Nanobody variants against a bacterial HIT family protein

The site on this bacterial histidine triad (HIT) family protein is made largely of loops, where hydrophobic side chains lie among acidic ones and stretches of exposed backbone. The chemical problem is to cover the greasy parts without stripping water from polar groups that then find no partner. Every structure and outcome here is a computed prediction, and none comes from a binding experiment.

Target sequence: MSAESTPTSQADCLFCRIVAGEIPATIVHETPNTTAFRDIDPQAPTHVLVVPKRHVPTLAELADVSPEELAEVVRAAGEVARMEGLERGYRAVYNTGPDAQQSVFHAHVHVVGGRPMTWPPG

Starting nanobody (VHH) sequence: EVQLVESGGGVVQPGGSLRLSCAASGFTVESSLMAWYRQAAGIERELIASIDKYGKTYYVDSVKGRFTISRDNSENTMYLQMNSLRAEDTGLYYCARVTWSQSASIYWGQGTLVTVSS

Computed backbone of the complex, before any changes:
């Protein structure tokens, strides 16, 4: 008997609802399979979330389902950085699991920049 | 404690106007993503308008041009001016504060009823 884990439904997933237009966000970039929008509590002068339109919990799982959509997410993050003028660099972060403080279980990449980033990363 | 208190609902004739208010406490409306949702009987709540901390507004097509979202930062209050009301605008109207930078959550008011009928 496989346990049907209780996947986050679209009704429960904030980012699915943002992609569907049910919850407001400031959209800055769209591609066929991705949406990019500003974080409403930014941690840097640029803080944009790049999300696949497909509901999967992590980028690693997106890679398994569709390497093409993963590549689209990565390219969209780079385009956001370019549009935001981040010529001196940016940090693209995706968090997986509780130790990484993942709070929304819909894959997303944080594009942060517009200031020097610190080391260590966390 | 975050609180959202809606007021201004009532019964109006088609073509009439109402102004809804959402008094907020426990947070600052000016620095928040605020929204109005409505719920007709038997239907899920639907987003109808929002205003972000930069003042950028959004409206669904069915209310665009008729409804105006605004805020008064000195009163920590959000408004929805509803003009040219139609029967299909009847429903329970909720103000909401949307947060998703740490966890996904929507903070709801109790709702105010708008009835458009002759």
């Amino acid at each position: 008997m496989s346990a049907e884990s209780t996947p986050t439904s679209q009704a429960d997933c904030l980012f699915c609802r943002i992609v569907a237009g049910e919850i407001p966000a400031t959209i800055v970039h769209e591609t066929p399979n991705t949406t990019a929008f500003r974080d409403i509590d930014p941690q840097a002068p640029t803080h944009v979330l790049v999300v696949p339109k497909r509901h999967v919990p992590t980028l690693a799982e997106l890679a398994d389902v569709s390497p093409e959509e993963l590549a689209e997410v990565v390219r969209a993050a780079g385009e956001v950085a370019r549009m935001e003028g981040l010529e001196r660099g940016y940090r693209a972060v995706y968090n997986t699991g509780p130790d990484a403080q993942q709070s929304v279980f819909h894959a997303h990449v944080h594009v942060v920049g517009g200031r020097p980033m610190t080391w260590p990363p966390g | 404690e975050v609180q959202l208190v809606e007021s201004g609902g009532g019964v109006v004739q088609p073509g009439g106007s109402l102004r809804l208010s959402c008094a907020a406490s426990g947070f600052t409306v000016e620095s928040s993503l605020m929204a109005w949702y409505r719920q007709a009987a038997g239907i899920e709540r639907e987003l109808i308008a929002s205003i972000d901390k930069y003042g950028k507004t959004y409206y669904v097509d069915s209310v665009k041009g008729r409804f105006t979202i605004s805020r008064d930062n000195s009163e920590n209050t959000m408004y929805l001016q509803m003009n040219s009301l139609r029967a299909e605008d009847t429903g329970l109207y909720y103000c909401a504060r949307v947060t998703w930078s740490q966890s996904a959550s929507i903070y709801w008011g109790q709702g105010t009823l708008v009835t458009v009928s002759s």

Residues are numbered sequentially along each chain, with no antibody numbering scheme. All mutations are in the binder, and each round is built on the best design so far and compared with it.

Round 1 combines Y54F in CDR2 with S101H in CDR3. The starting design has no reliable placement on the target, so neither old residue has contacts to describe. The pair underperforms the start in silico and is also left unplaced. Either the lost hydroxyl at 54 or the larger side chain at 101 could be responsible.

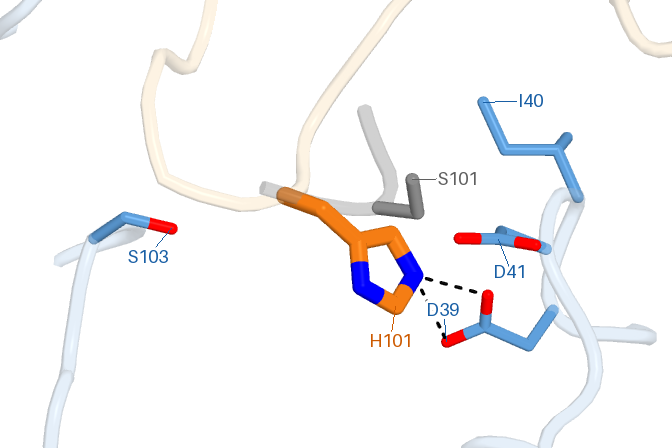
S101H near target D39, I40, D41 and S103, with the old side chain in gray, the new one in orange and target residues in blue. Here and below, any dashes link polar atoms that lie close in one sampled model; the discussion ignores those that don't recur across predictions.

Round 2 changes two CDR3 neighbors through W100I and S101Y, removing an aromatic side chain at one position and adding one at the next. In silico, this variant underperforms the start. Its position on the target is uncertain, so contacts offer no explanation.

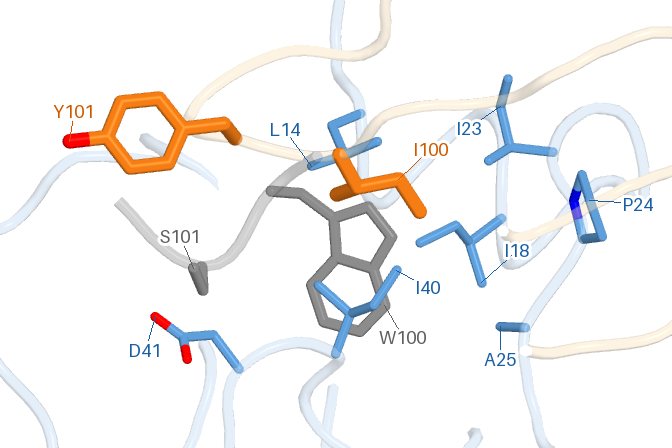
W100I and S101Y with target L14, I18, I23, P24, A25, I40 and D41.

Round 3 pairs A35P at the end of CDR1 with Y54W in CDR2. The result is about level with the start in silico, and neither mutation is kept. Restricting the backbone at one site while enlarging the ring at the other still yields no dependable binding geometry.

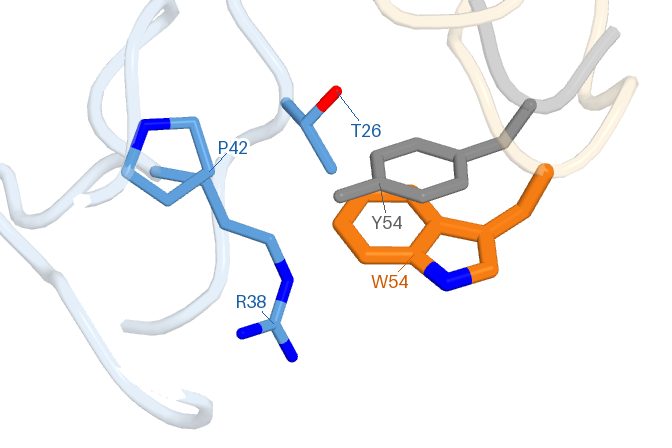
Y54W beside target T26, R38 and P42.

Round 4 makes W100V alone, replacing the CDR3 indole with a small branched side chain. It underperforms in silico. There is again no trustworthy complex to inspect, but this single change suggests that the size or aromatic character of tryptophan is useful here.

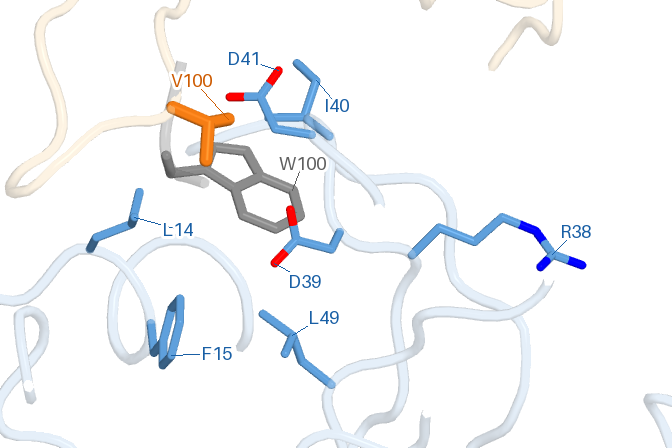
W100V with target L14, F15, R38, D39, I40 and D41.

Round 5 introduces longer side chains in CDR1 and CDR3 with A35M and T99R, the latter adding a positive charge. The start outperforms this variant in silico. With no settled pose, the effects of bulk and charge cannot be told apart.

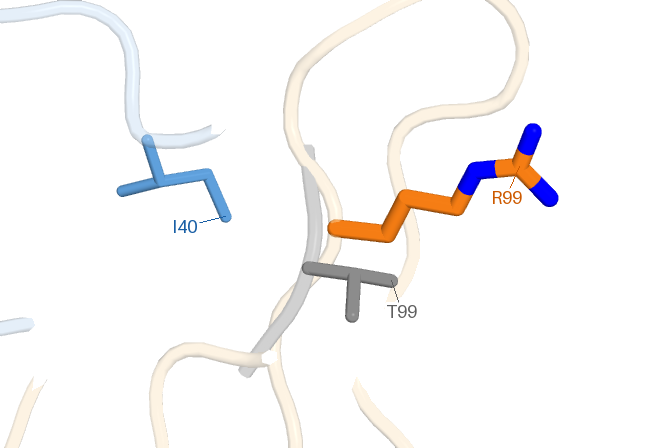
T99R near target I40.

Round 6 tries L33W, exchanging a CDR1 leucine for a broad, rigid ring system. The mutant underperforms in silico, leaving the start as the best design so far. Its placement is unresolved, and so is the structural cause.

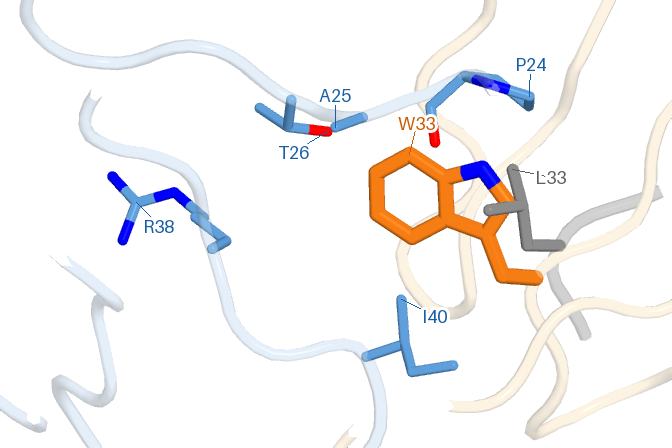
L33W with target P24, A25, T26, R38 and I40.

Round 7 replaces two polar residues with hydrophobic ones, through K56I in CDR2 and S103F in CDR3. Neither old residue has an assignable partner. Together the mutations outperform the start in silico, and both are carried forward. The binder now adopts a credible pose, in which its I56 grazes target T26 and its F103 rests against target D12. Added nonpolar surface may help the loops settle, although neither mutation can be credited separately.

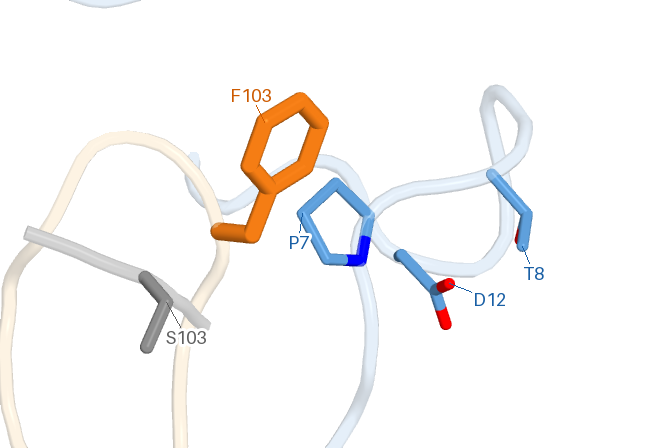
Binder S103F near target P7, T8 and D12, with the earlier binder superimposed on the variant's pose.

Round 8 makes F103P, changing the CDR3 residue that lies against target D12. This outperforms the best design so far by a wide margin in silico and is kept. Binder P103 still contacts D12, while its neighbor Q102 gains hydrogen bonds to the backbone of target D12 and L14. Proline restricts backbone rotation, so a likely reason is that it holds CDR3 in a shape that presents the glutamine to the target. A mutation can matter through what it lets a neighbor do.

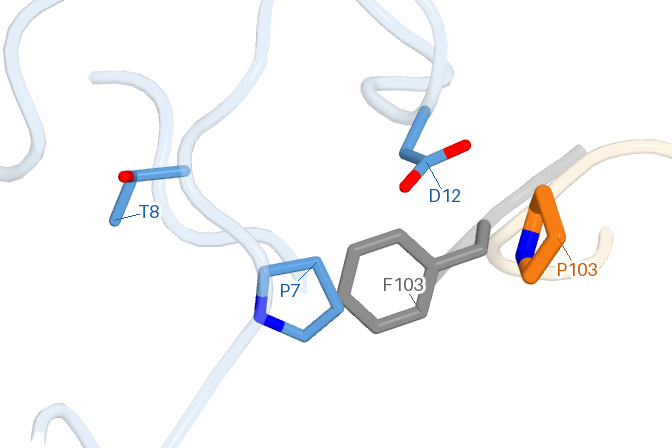
F103P with target P7, T8 and D12.

Round 9 makes Q102G, removing the CDR3 side chain at a position that hydrogen-bonds to the backbone of target D12 and L14 and leans on target C13. The variant underperforms severely in silico and no longer has a well-defined place on the target. Glycine lacks the side-chain amide and also loosens the loop, and either effect could undo this attachment.

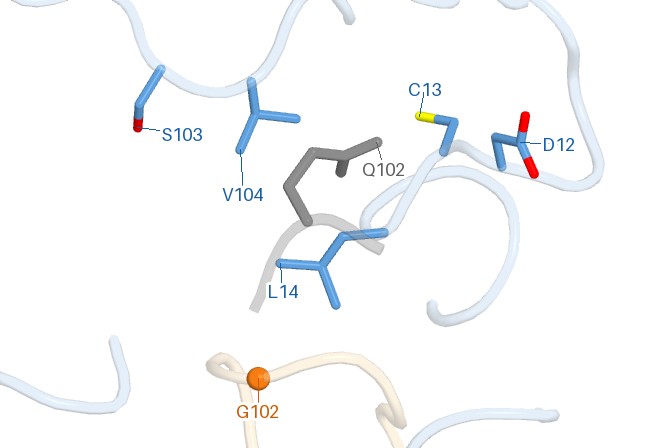
Q102G superimposed on the earlier design's pose, with target D12, C13, L14, S103 and V104.

Round 10 combines S50V in CDR2 with Q102H in CDR3. The old serine sits against target P24, and the glutamine engages target D12, C13 and L14. In silico, the pair underperforms by a large margin. Binder V50 stays on P24, but H102 instead contacts target S103 and hydrogen-bonds to its backbone. Elsewhere, binder A35 and Y37 come against target P24, and binder D52 hydrogen-bonds to target T26. Meanwhile binder L33 leaves target P24, binder V98 leaves target I23, and the salt bridge from binder K53 to target D41 breaks. The interface appears to shift into an arrangement whose new contacts do not repay the losses, though either mutation could drive this.

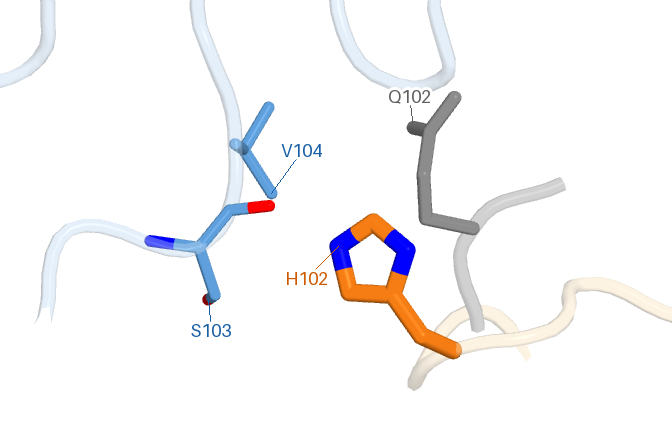
Q102H beside target S103 and V104, with the earlier binder superimposed on the variant's pose.

Round 11 pairs Y58L in CDR2 with W100Y in CDR3. Binder Y58 has no consistent partner, whereas W100 nestles among target L14, I18, A25, F37, D39 and I40 and hydrogen-bonds to the backbone of target P24. The variant roughly matches the best design so far in silico and is not adopted. Y100 keeps that hydrogen bond and the contacts with L14, I18 and I40, adding target I23 but giving up A25, F37 and D39. Binder L58 meets target P24, A25 and T26, while binder Q102 loses its bond to target D12. Tyrosine seems able to do part of the indole's job, and gains at 58 may offset the shortfall.

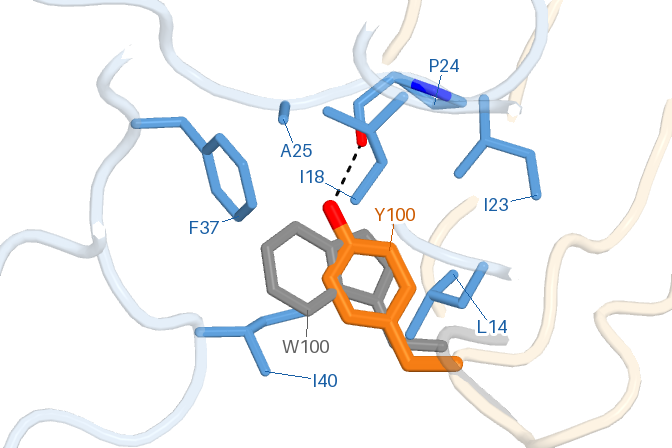
W100Y among target L14, I18, I23, P24, A25, F37 and I40.

Round 12 makes A35F, enlarging a CDR1 residue that only brushes target P24. It underperforms heavily in silico, and the binder cannot be placed reliably. The light contact made by alanine may reflect a narrow space with no room for a phenyl ring.

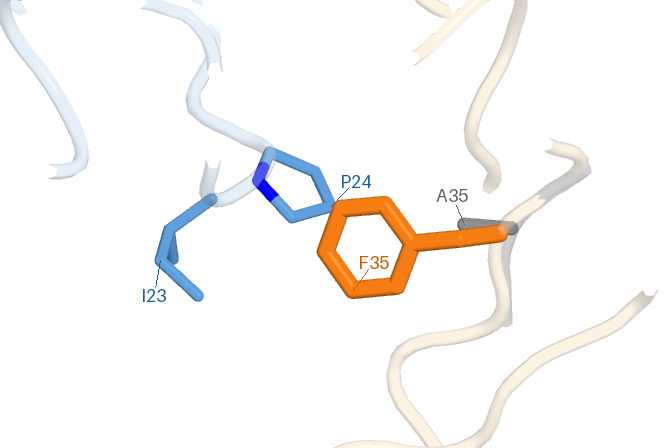
A35F superimposed on the earlier design's pose, near target I23 and P24.

Round 13 tests L33T in CDR1, where the leucine lies against target P24 and I40. The best design so far greatly outperforms this variant in silico. T33 only just reaches those residues, and although binder Y54 gains contact with target P42, binder Q102 loses its hydrogen bond to target D12. Threonine is probably too short and polar to cover this hydrophobic patch as leucine does.

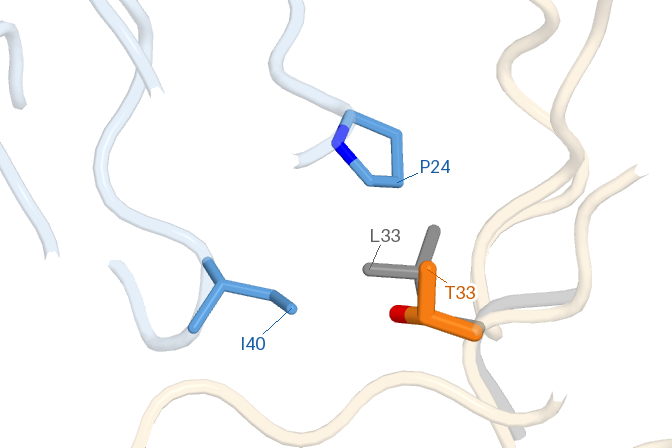
L33T beside target P24 and I40.

Round 14 makes A35L, placing an aliphatic side chain where the CDR1 alanine skims target P24. The mutant underperforms sharply in silico, with no convincing pose. Leucine and phenylalanine fare alike, which points to bulk as the likely problem. The earlier results with methionine and the more compact proline fit that reading, though each came with a second mutation.

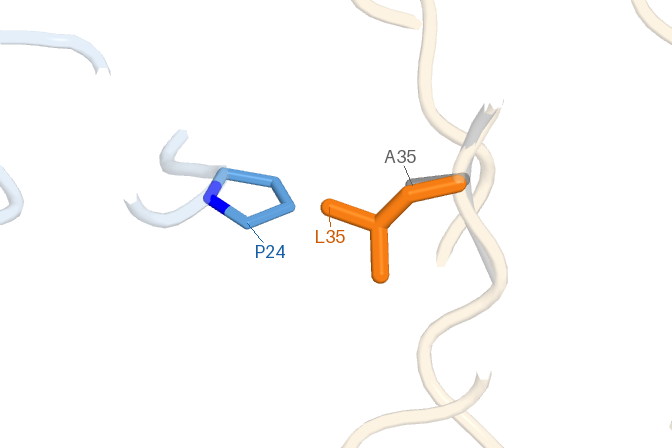
A35L superimposed on the earlier design's pose, near target P24.

Round 15 combines E30S in CDR1 with Y58T in CDR2. Neither old residue makes a persistent contact with the target. In silico, the pair far outperforms the best design so far, and both mutations are carried forward. Binder T58 sits against target T26 and binder Y54 gains contact with target P42, while S30 still has no regular partner. The compact threonine may let CDR2 seat more closely. Removing a negative charge could also help against an acidic site, but this round cannot separate the two effects.

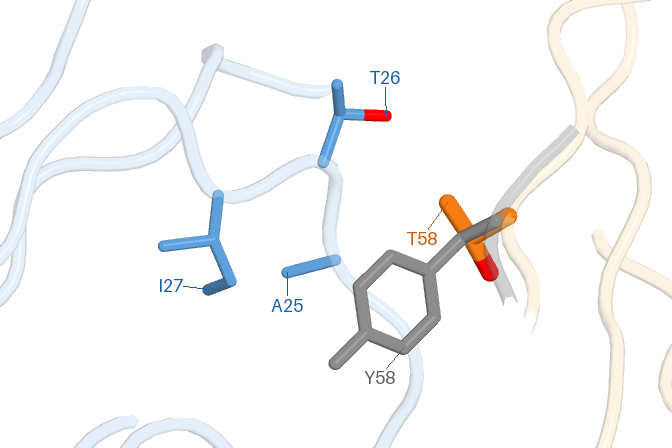
Y58T with target A25, T26 and I27.

Round 16 makes T58Y, returning tyrosine to the CDR2 position that contacts target T26 while retaining binder S30. The reversal underperforms by a wide margin in silico. Y58 makes only glancing contact with target A25, binder I56 comes against target T26, and binder W100 loses contact with target D39. This isolates position 58 and shows that threonine matters in this background, perhaps because the larger ring disturbs how the binder sits. Any separate benefit of E30S remains unproven.

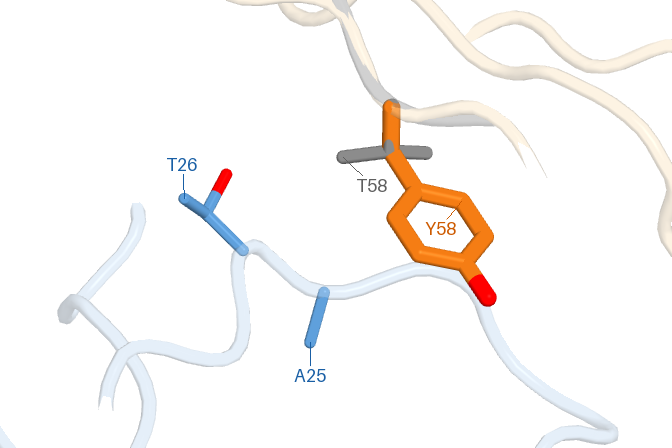
T58Y beside target A25 and T26.

Round 17 pairs S50M in CDR2 with S101G in CDR3. Binder S50 rests on target P24, and binder S101 lightly touches target L14. The variant strongly underperforms in silico and has no dependable pose. Methionine may crowd P24, which would fit the result with valine in round 10, or glycine may make CDR3 too flexible. Neither mutation is tested alone.

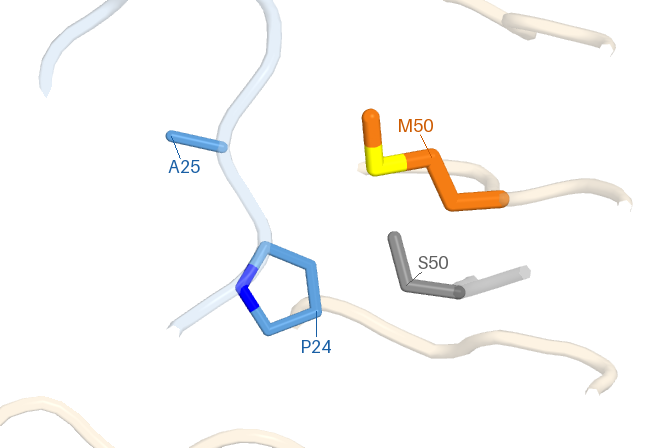
S50M near target P24 and A25.

The best design overall is the one from round 15. It carries E30S, K56I, Y58T and S103P relative to the start, far outperforms the start in silico, and has a confidently predicted interface.

Final sequence: EVQLVESGGGVVQPGGSLRLSCAASGFTVSSSLMAWYRQAAGIERELIASIDKYGITTYVDSVKGRFTISRDNSENTMYLQMNSLRAEDTGLYYCARVTWSQPASIYWGQGTLVTVSS

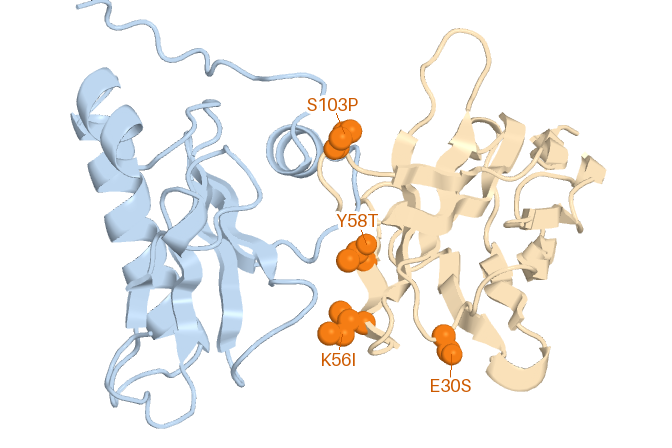
The whole final complex, with the target in pale blue, the binder in pale orange and the side chains that differ from the start as orange spheres.

The predictions favor a binder whose CDR3 combines a large aromatic anchor with hydrogen bonds to the target's backbone. Binder W100 lies among target L14, I18, A25, F37, D39 and I40 and bonds to the backbone of target P24. Tyrosine is tolerated there, at least alongside Y58L. Binder Q102 offers an amide suited to the backbone of target D12 and L14, and proline at binder position 103 appears to hold it in place. Binder V98, A104 and I106 add nonpolar cover for target I23.

Around target P24, the modelled preference is for a close fit. It calls for a medium-sized hydrophobic residue at binder position 33, where leucine spans target P24 and I40, a small one at 35, and probably a small one at 50. Compact threonine is favored over tyrosine at 58, against target T26. In the binder's framework, L47 also contacts target P24 and Y37 hydrogen-bonds to the backbone of target E22. In CDR2, K53 forms a salt bridge with target D41 and Y54 rests on target P42, although none of these four positions is tested on its own.

The predictions argue against adding bulk at binder position 35, trading L33 for a short polar residue, putting a smaller aliphatic side chain at 100, or giving up the glutamine at 102. They favor side chains sized to the space around target P24 and T26, together with a CDR3 that keeps its aromatic anchor and backbone hydrogen bonds aligned.